Mutating a nanobody against Pseudomonas TniQ

The starting design is a 115-residue nanobody that meets its target, the TniQ protein from Pseudomonas, with all three CDR loops and part of its framework. The structures here, and every gain, loss or tie, are computed estimates rather than measurements.

Target sequence: MVEDLLPILRDRYPEFFSHAPLREIGCLPGWRGLLDELCGALTTYLKAHPEVPQVRARQVKEKFGGLRFYYSGGDATCRELIARAEERSLATCEVCGRAGMLGGEDWLRVRCLEHVNWLPPSDCA

Starting nanobody: QVQLQESGGGLVQPGGSLRLSCAASGSISSLSFVGWYRQPPGKQREWVATIWSDGGTEYADSVKGRFAISRDNAKNTVYLQMNDLKPEDTAVYYCNALKGRENSWGQGTQVTVSS

Computed backbone of the complex, before any changes:
Amino acid sequence: MVEDLLPILRDRYPEFFSHAPLREIGCLPGWRGLLDELCGALTTYLKAHPEVPQVRARQVKEKFGGLRFYYSGGDATCRELIARAEERSLATCEVCGRAGMLGGEDWLRVRCLEHVNWLPPSDCA
Amino acid sequence: QVQLQESGGGLVQPGGSLRLSCAASGSISSLSFVGWYRQPPGKQREWVATIWSDGGTEYADSVKGRFAISRDNAKNTVYLQMNDLKPEDTAVYYCNALKGRENSWGQGTQVTVSS
Repeated sequence: MVEDLLPILRDRYPEFFSHAPLREIGCLPGWRGLLDELCGALTTYLKAHPEVPQVRARQVKEKFGGLRFYYSGGDATCRELIARAEERSLATCEVCGRAGMLGGEDWLRVRCLEHVNWLPPSDCA
Repeated sequence: QVQLQESGGGLVQPGGSLRLSCAASGSISSLSFVGWYRQPPGKQREWVATIWSDGGTEYADSVKGRFAISRDNAKNTVYLQMNDLKPEDTAVYYCNALKGRENSWGQGTQVTVSS
């Protein structure tokens, strides 16, 4: 069973995730920790810099094995924080959040050894 | 694409220290990250430590406080300083790097911790 991250992130960070077109987080739950760390860092930064336009997530998903966080608002510092999270995703198991490795022949993904062969349930596809 | 060469392995007594080196064929500043893995005898390969492009570091619980990963951009080399070595640290140590979406591995260096 695959947990849905959007309710969790929307509850904790409504400023980033409470808007109409965002309907899901398009990745497995293993990246919950790194998304939470990113949003915490963005909150701290934006609170200290009220002149910076609010960051709003437009699409958050896995793409070519890594996290992609598409957004509006922010500044260069927000871009750097988001880029760090995207980089960390390339070594974070998408299933469980432990250290992982980018791999796969037909489908790039980041998995720890325990989850290299893990497949989502068929009705989640 | 990126060629990696480990060195610095050897035989050491418990409580001793070793420094492993991972030399890269190109600039390490262009790598997303560099990591160390190890494979103990008869066991699966396991992650040890990672250094990120921003200089941040992460460690497996089994090595925290004893191992330190660092890099020297001028020498295109990543180091793993291993202190207070224990017999369970015996393994072949591999460095790994990601450039773009392509993983590269070194050939490995043997570390043996034994009386």

Residues are numbered sequentially along each chain, without an antibody numbering scheme. The nanobody's CDR1 and CDR2 face a target helix carrying charged R84, E87 and R88 and nonpolar L90 and A91. CDR3 reaches strands bearing the target's F64, M101, L102 and L108. In the framework, Y37 and W105 rest against target M101, W47 against target A99 and Q44 against target L113. Each round mutates the working design, the best nanobody so far, and is compared with it.

Round 1 is S53N+D54R+R101E, which seems to strongly disfavor complex formation. In CDR2, S53 hydrogen bonds to target E87, and D54 forms salt bridges with target R84 and R88. In CDR3, R101 lies along target leucines and hydrogen bonds to the backbone of F64. The variant cannot be placed reliably. Putting arginine among the target's arginines is a plausible cause, though the mutations cannot be separated.

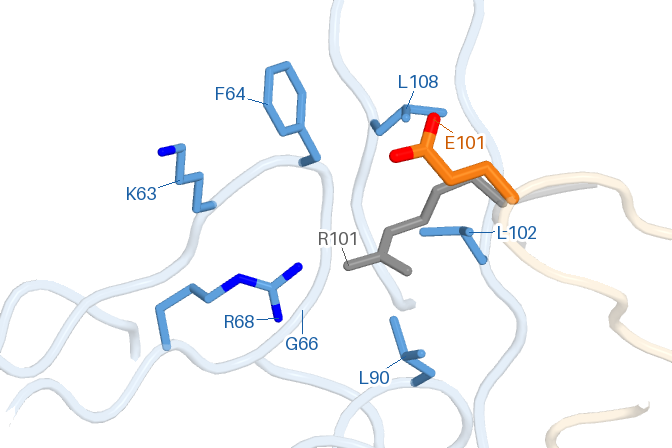
R101E, overlaid on the earlier pose near target F64, R68, L90, L102 and L108, with the old side chain gray, the new one orange and the target blue. Dashes in these pictures mark polar contacts in a single prediction; only those that persist from model to model count as bonds in the text.

The predicted effect of D54I+G56A, in round 2, is that binding gets much weaker. Isoleucine cannot replace the salt bridges of D54, and alanine restricts the CDR2 backbone where G56 grazes target R88. Either could matter, and no dependable pose emerges.

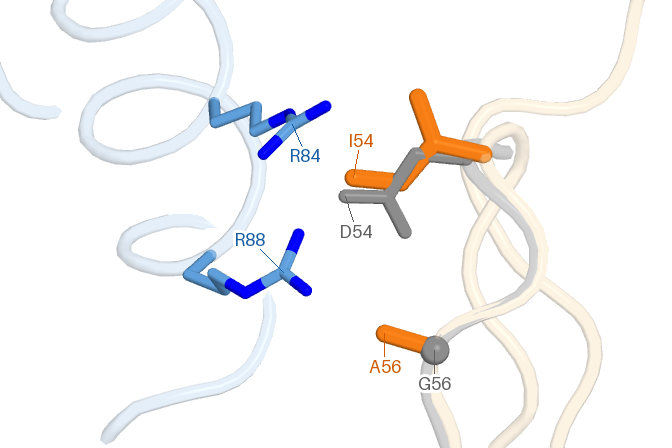
D54I+G56A, overlaid on the earlier pose beside target R84 and R88.

Round 3 brings N96E+N103V, which is expected to weaken the complex greatly. Both CDR3 asparagines sit by target M101, N96 only lightly, and N103 also hydrogen bonds to the backbone of target L102. The variant's placement is uncertain, but a new charge beside methionine and a side chain unable to hydrogen bond could both be costly.

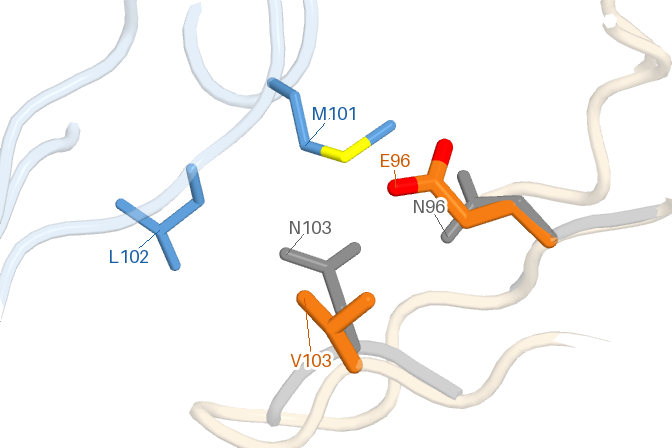
N96E+N103V, overlaid on the earlier pose beside target M101 and L102.

Binding-wise, the W52H+S53M variant of round 4 is predicted to be badly impaired. W52 in CDR2 covers target E87, R88 and A91. Histidine offers a smaller, more polar ring, and methionine lacks the hydroxyl that S53 presents to E87. With no trustworthy pose, these remain possible explanations.

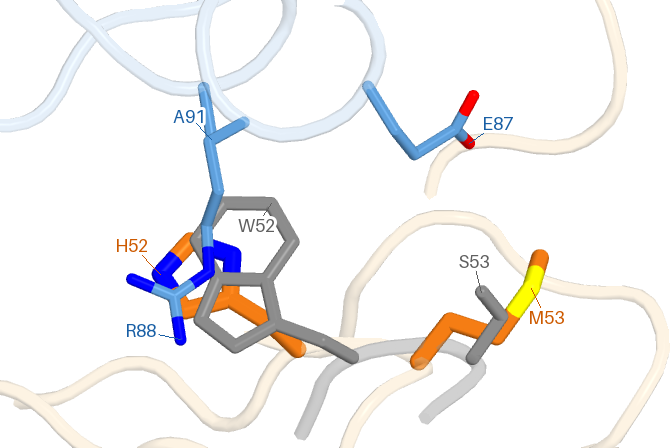
W52H+S53M with target E87, R88 and A91.

In round 5, the S53L+D54E+R101K variant, as modelled, may well bind far less tightly than the working design. Two of these swaps preserve charge, but glutamate reaches farther than aspartate, and lysine lacks arginine's flat tip. Leucine again removes the hydroxyl facing target E87. The model finds no convincing way to seat this variant.

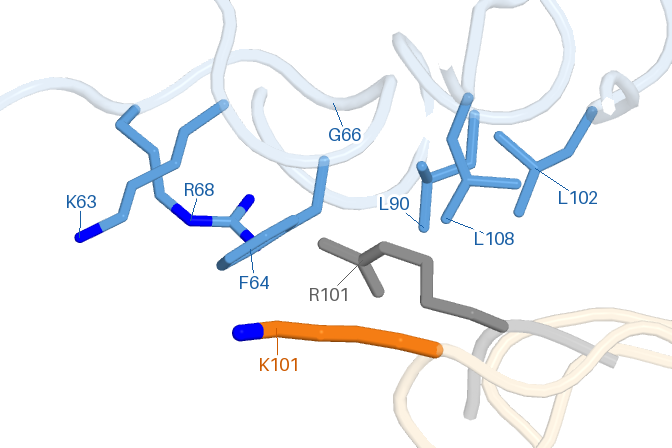
R101K among target F64, R68, L90, L102 and L108.

Relative to the working design, round 6's W52F+L98R+R101Q seems to disfavor complex formation. F52 reaches the same target residues as the tryptophan. In CDR3, however, L98 touches target L90 and L102, while R98 keeps only L102. Q101 merely brushes target L102 and L108 and loses the hydrogen bond to F64. Poorer coverage of this nonpolar patch is a reasonable explanation.

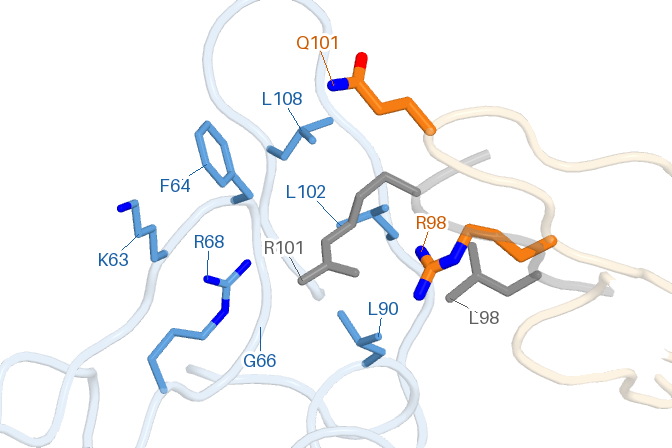
L98R+R101Q with target F64, R68, L90, L102 and L108.

Round 7 tests N103H alone, and binding is predicted to get much weaker. Histidine could in principle stand in for asparagine against target M101 and the L102 backbone, but the variant has no reliable pose, and the old contacts do not explain why.

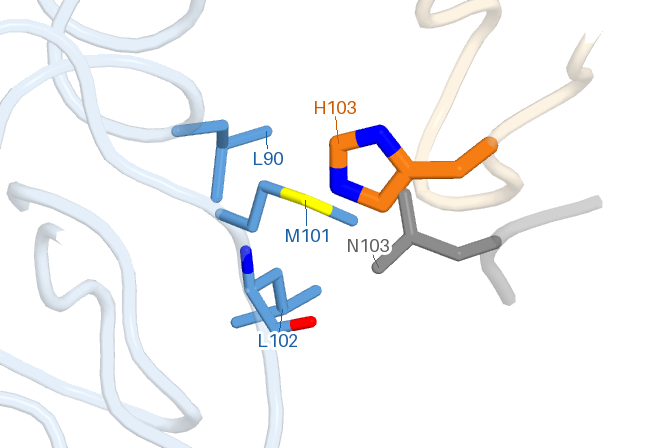
N103H beside target L90, M101 and L102.

F33Y+G56S+L98V, in round 8, is expected to weaken the complex severely. F33 in CDR1 leans on target L90 and A91, where tyrosine would add a hydroxyl to a nonpolar contact. Valine shortens the reach of L98, and serine removes the flexibility of G56. Any of these might contribute, since the variant's position is unresolved. The starting sequence remains the working design.

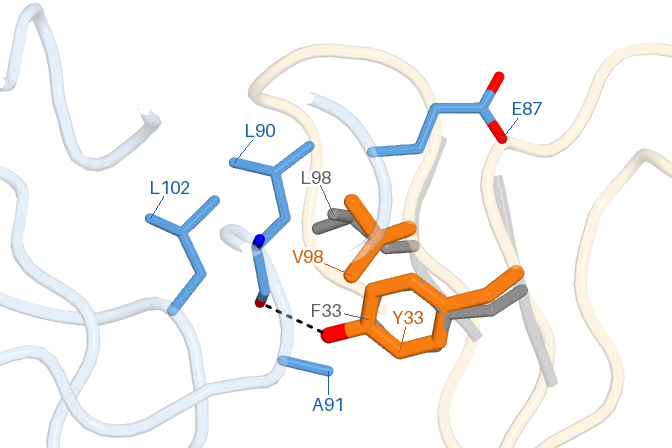
F33Y+L98V with target E87, L90, A91 and L102.

For binding, round 9's S32R+F33L+N103H variant is predicted to be improved. S32 in CDR1 only skims target E87, whereas R32 forms a salt bridge with it and lies against L90. L33 gives up most of the phenylalanine's contact, just grazing target A91. H103 keeps the contact with target M101 and the hydrogen bond to the L102 backbone, and adds packing against L102. Elsewhere, the hydrogen bonds from S53 to target E87 and from R101 to target F64 disappear.

N103H fared badly alone, so its effect apparently depends on the CDR1 changes. All three mutations are carried forward.

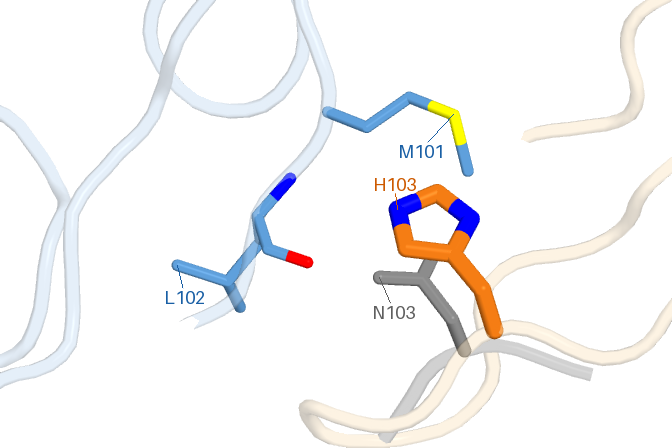
N103H beside target M101 and L102.

With N96V+R101Y, the round 10 variant is expected to bind far less tightly than the new working design. Valine replaces the CDR3 asparagine at the edge of target M101, and tyrosine replaces the arginine now lying on target L102 and L108. Both seem reasonable for nonpolar neighbors, yet no credible pose results, and the contacts leave the loss unexplained.

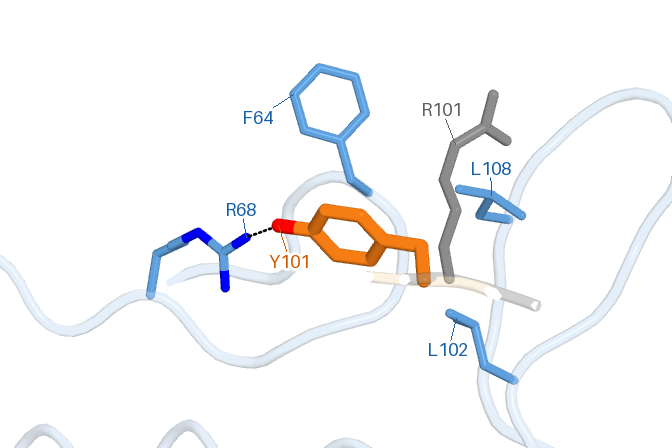
R101Y near target F64, R68, L102 and L108.

Round 11 isolates W52F, which seems to favor complex formation. Phenylalanine covers target E87, R88 and A91 just as tryptophan does, but its neighbors adjust. L33 settles against target L90 and S53 regains its hydrogen bonds to E87, while R32 loses its salt bridge to that glutamate. The smaller ring may let both loops fit the helix better. W52F joins the working design, and the result suggests that the CDR3 mutations were the trouble in round 6.

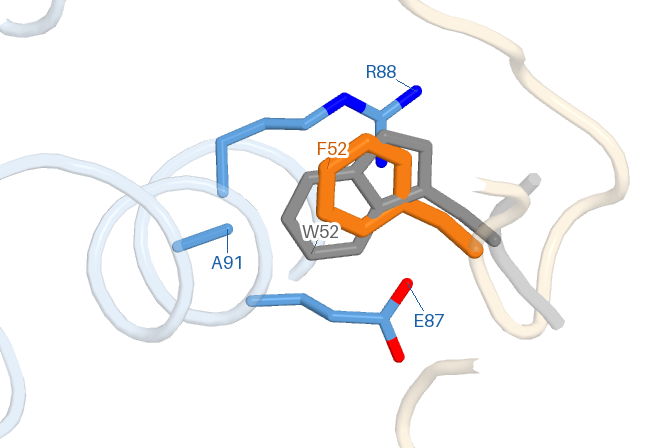
W52F against target E87, R88 and A91.

The expected effect of F52R+D54R, in round 12, is that binding gets much weaker. At this stage D54 forms a salt bridge with target R88, though it also sits near the like-charged E87. The variant gives up that bridge and the F52 ring, and brings positive charges toward target R84 and R88. Repulsion is plausible, but there is no firm pose to confirm it.

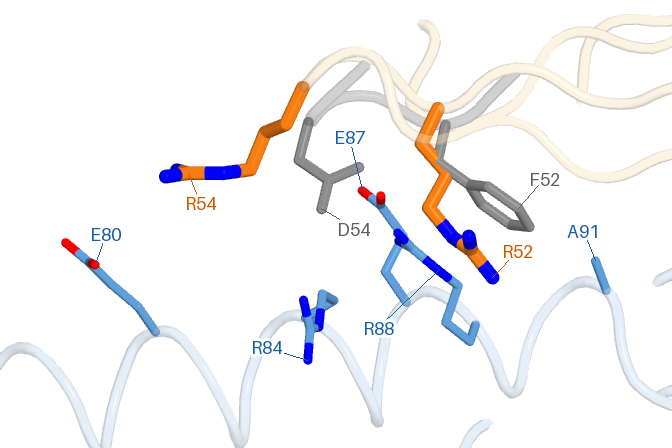
F52R+D54R, overlaid on the earlier pose near target R84, E87, R88 and A91.

Round 13, L33A+F52W, is expected to weaken the complex sharply. Alanine is probably too short to preserve the contact of L33 with target L90, and tryptophan undoes the gain of round 11. The variant cannot be positioned with confidence, so the share of each is unknown.

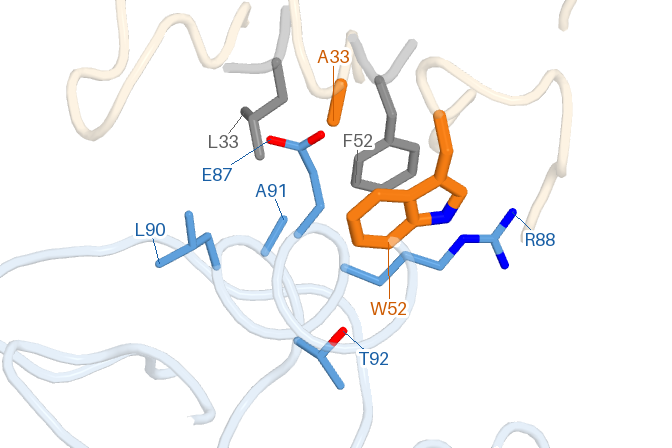
L33A+F52W with target E87, R88, L90 and A91.

In round 14, the E58Q+R101Y variant is predicted to have improved binding. Position 58 in CDR2 only grazes target R88, before and after. Y101 contacts target F64, L102 and L108, as R101 does in the current pose. The contacts therefore do not explain the gain, though an uncharged ring should suit this nonpolar patch, which has target R68 nearby. Both mutations are kept. R101Y was also part of round 10's loss, which points to N96V or the different background there.

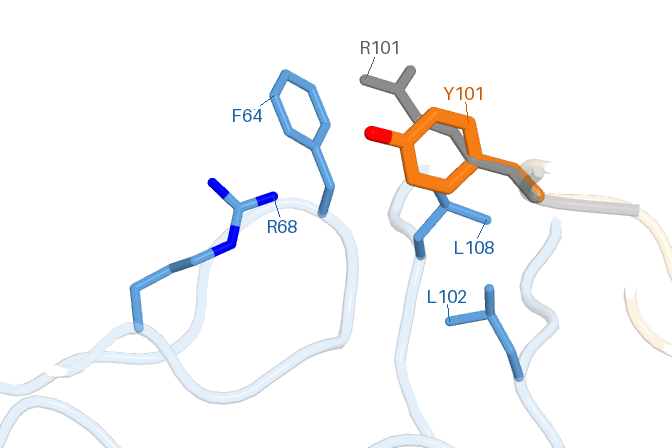
R101Y near target F64, R68, L102 and L108.

As modelled, round 15's L33F+F52W variant may well bind far less tightly than the working design. It restores the starting aromatics, with F33 touching target A91 as well as L90, and W52 covering the same E87, R88 and A91 as F52. Nothing in these contacts accounts for the drop. Two larger rings may crowd this part of the helix.

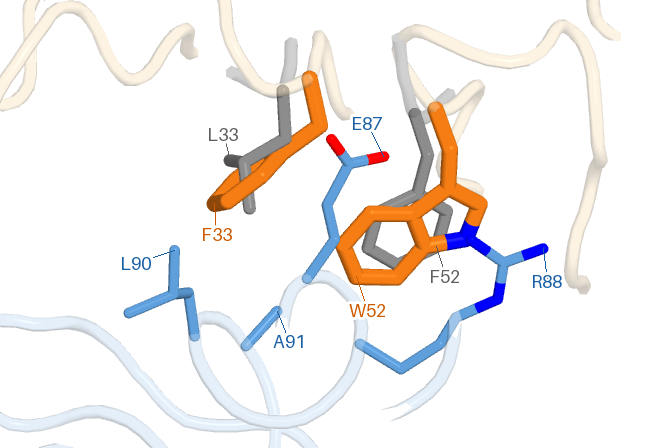
L33F+F52W against target E87, R88, L90 and A91.

Relative to the working design, F52Q+D54Y in round 16 seems to disfavor complex formation. Q52 hydrogen bonds to target E87 and the R84 backbone and still touches R88, but leaves A91, which L33 now reaches. Y54 rests against target R84 and gives up the salt bridge to R88. The new polar contacts apparently do not repay the loss of the F52 ring and the D54 charge.

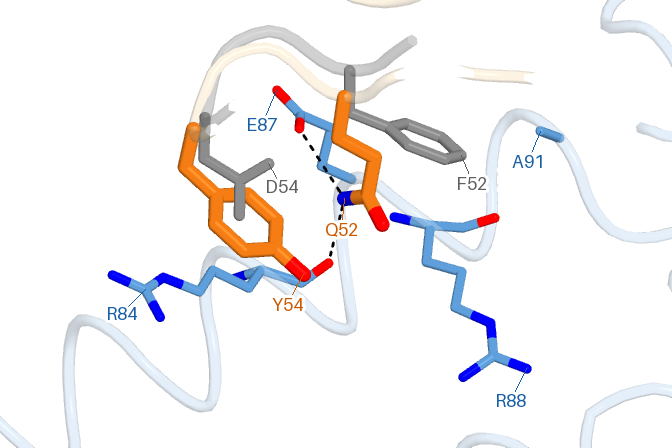
F52Q+D54Y with target R84, E87, R88 and A91.

The predicted effect of H103N, in round 17, is that binding stays about the same. Asparagine loses histidine's packing against target L102 but keeps the M101 contact and the hydrogen bond to the L102 backbone. Those shared features may be what counts in this background. The working design keeps H103.

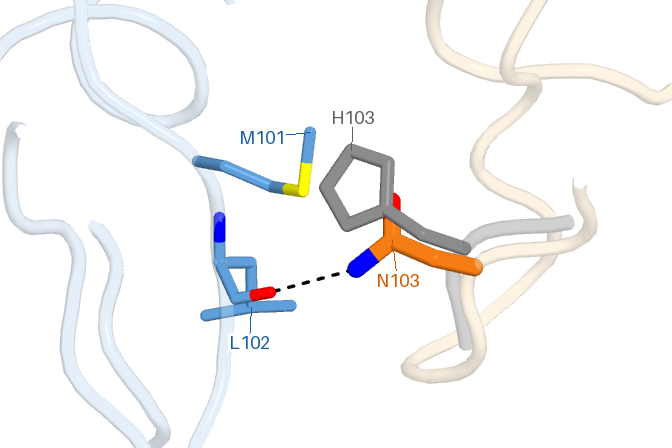
H103N beside target M101 and L102.

The best design overall is the one from round 14, carrying S32R+F33L+W52F+E58Q+R101Y+N103H. It is predicted to bind far better than the start, and its interface is modelled with confidence.

Final nanobody: QVQLQESGGGLVQPGGSLRLSCAASGSISSLRLVGWYRQPPGKQREWVATIFSDGGTQYADSVKGRFAISRDNAKNTVYLQMNDLKPEDTAVYYCNALKGYEHSWGQGTQVTVSS

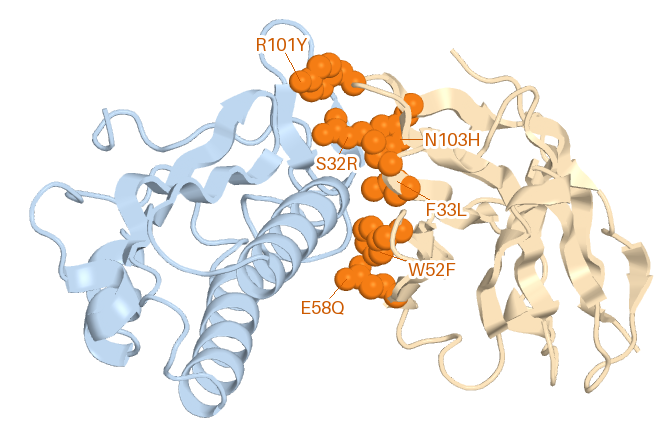
The whole final complex, with the target pale blue, the nanobody pale orange and the side chains that differ from the start as orange spheres.

Along the target's helix, the predictions favor moderately sized nonpolar side chains, with leucine at nanobody position 33 against L90 and phenylalanine at 52 across E87, R88 and A91. The preference for phenylalanine over tryptophan is the only gain traced to a single mutation. The nanobody's R32 also lies against target L90. Beside these, the favored designs keep S53 to hydrogen bond with target E87 and D54 to pair with target R88. Every variant that replaced either did worse, although always with other mutations present.

On the target's strands, the predictions favor nonpolar cover from the nanobody's L98 over L90 and L102, and from Y101 over F64, L102 and L108. Position 103 appears to need a side chain that can touch target M101 and hydrogen bond to the L102 backbone, which histidine and asparagine do about equally well in the final background. The framework contacts from Y37, Q44, W47 and W105 persist but were never tested.

The predictions argue against arginine at 54 facing the target's arginines, against the bulky pairing of F33 with W52, and against shorter or more polar replacements for L98, although that evidence comes from combined mutations. They also caution against judging a mutation in just one background, since N103H and R101Y each appear in both a large predicted loss and the best design.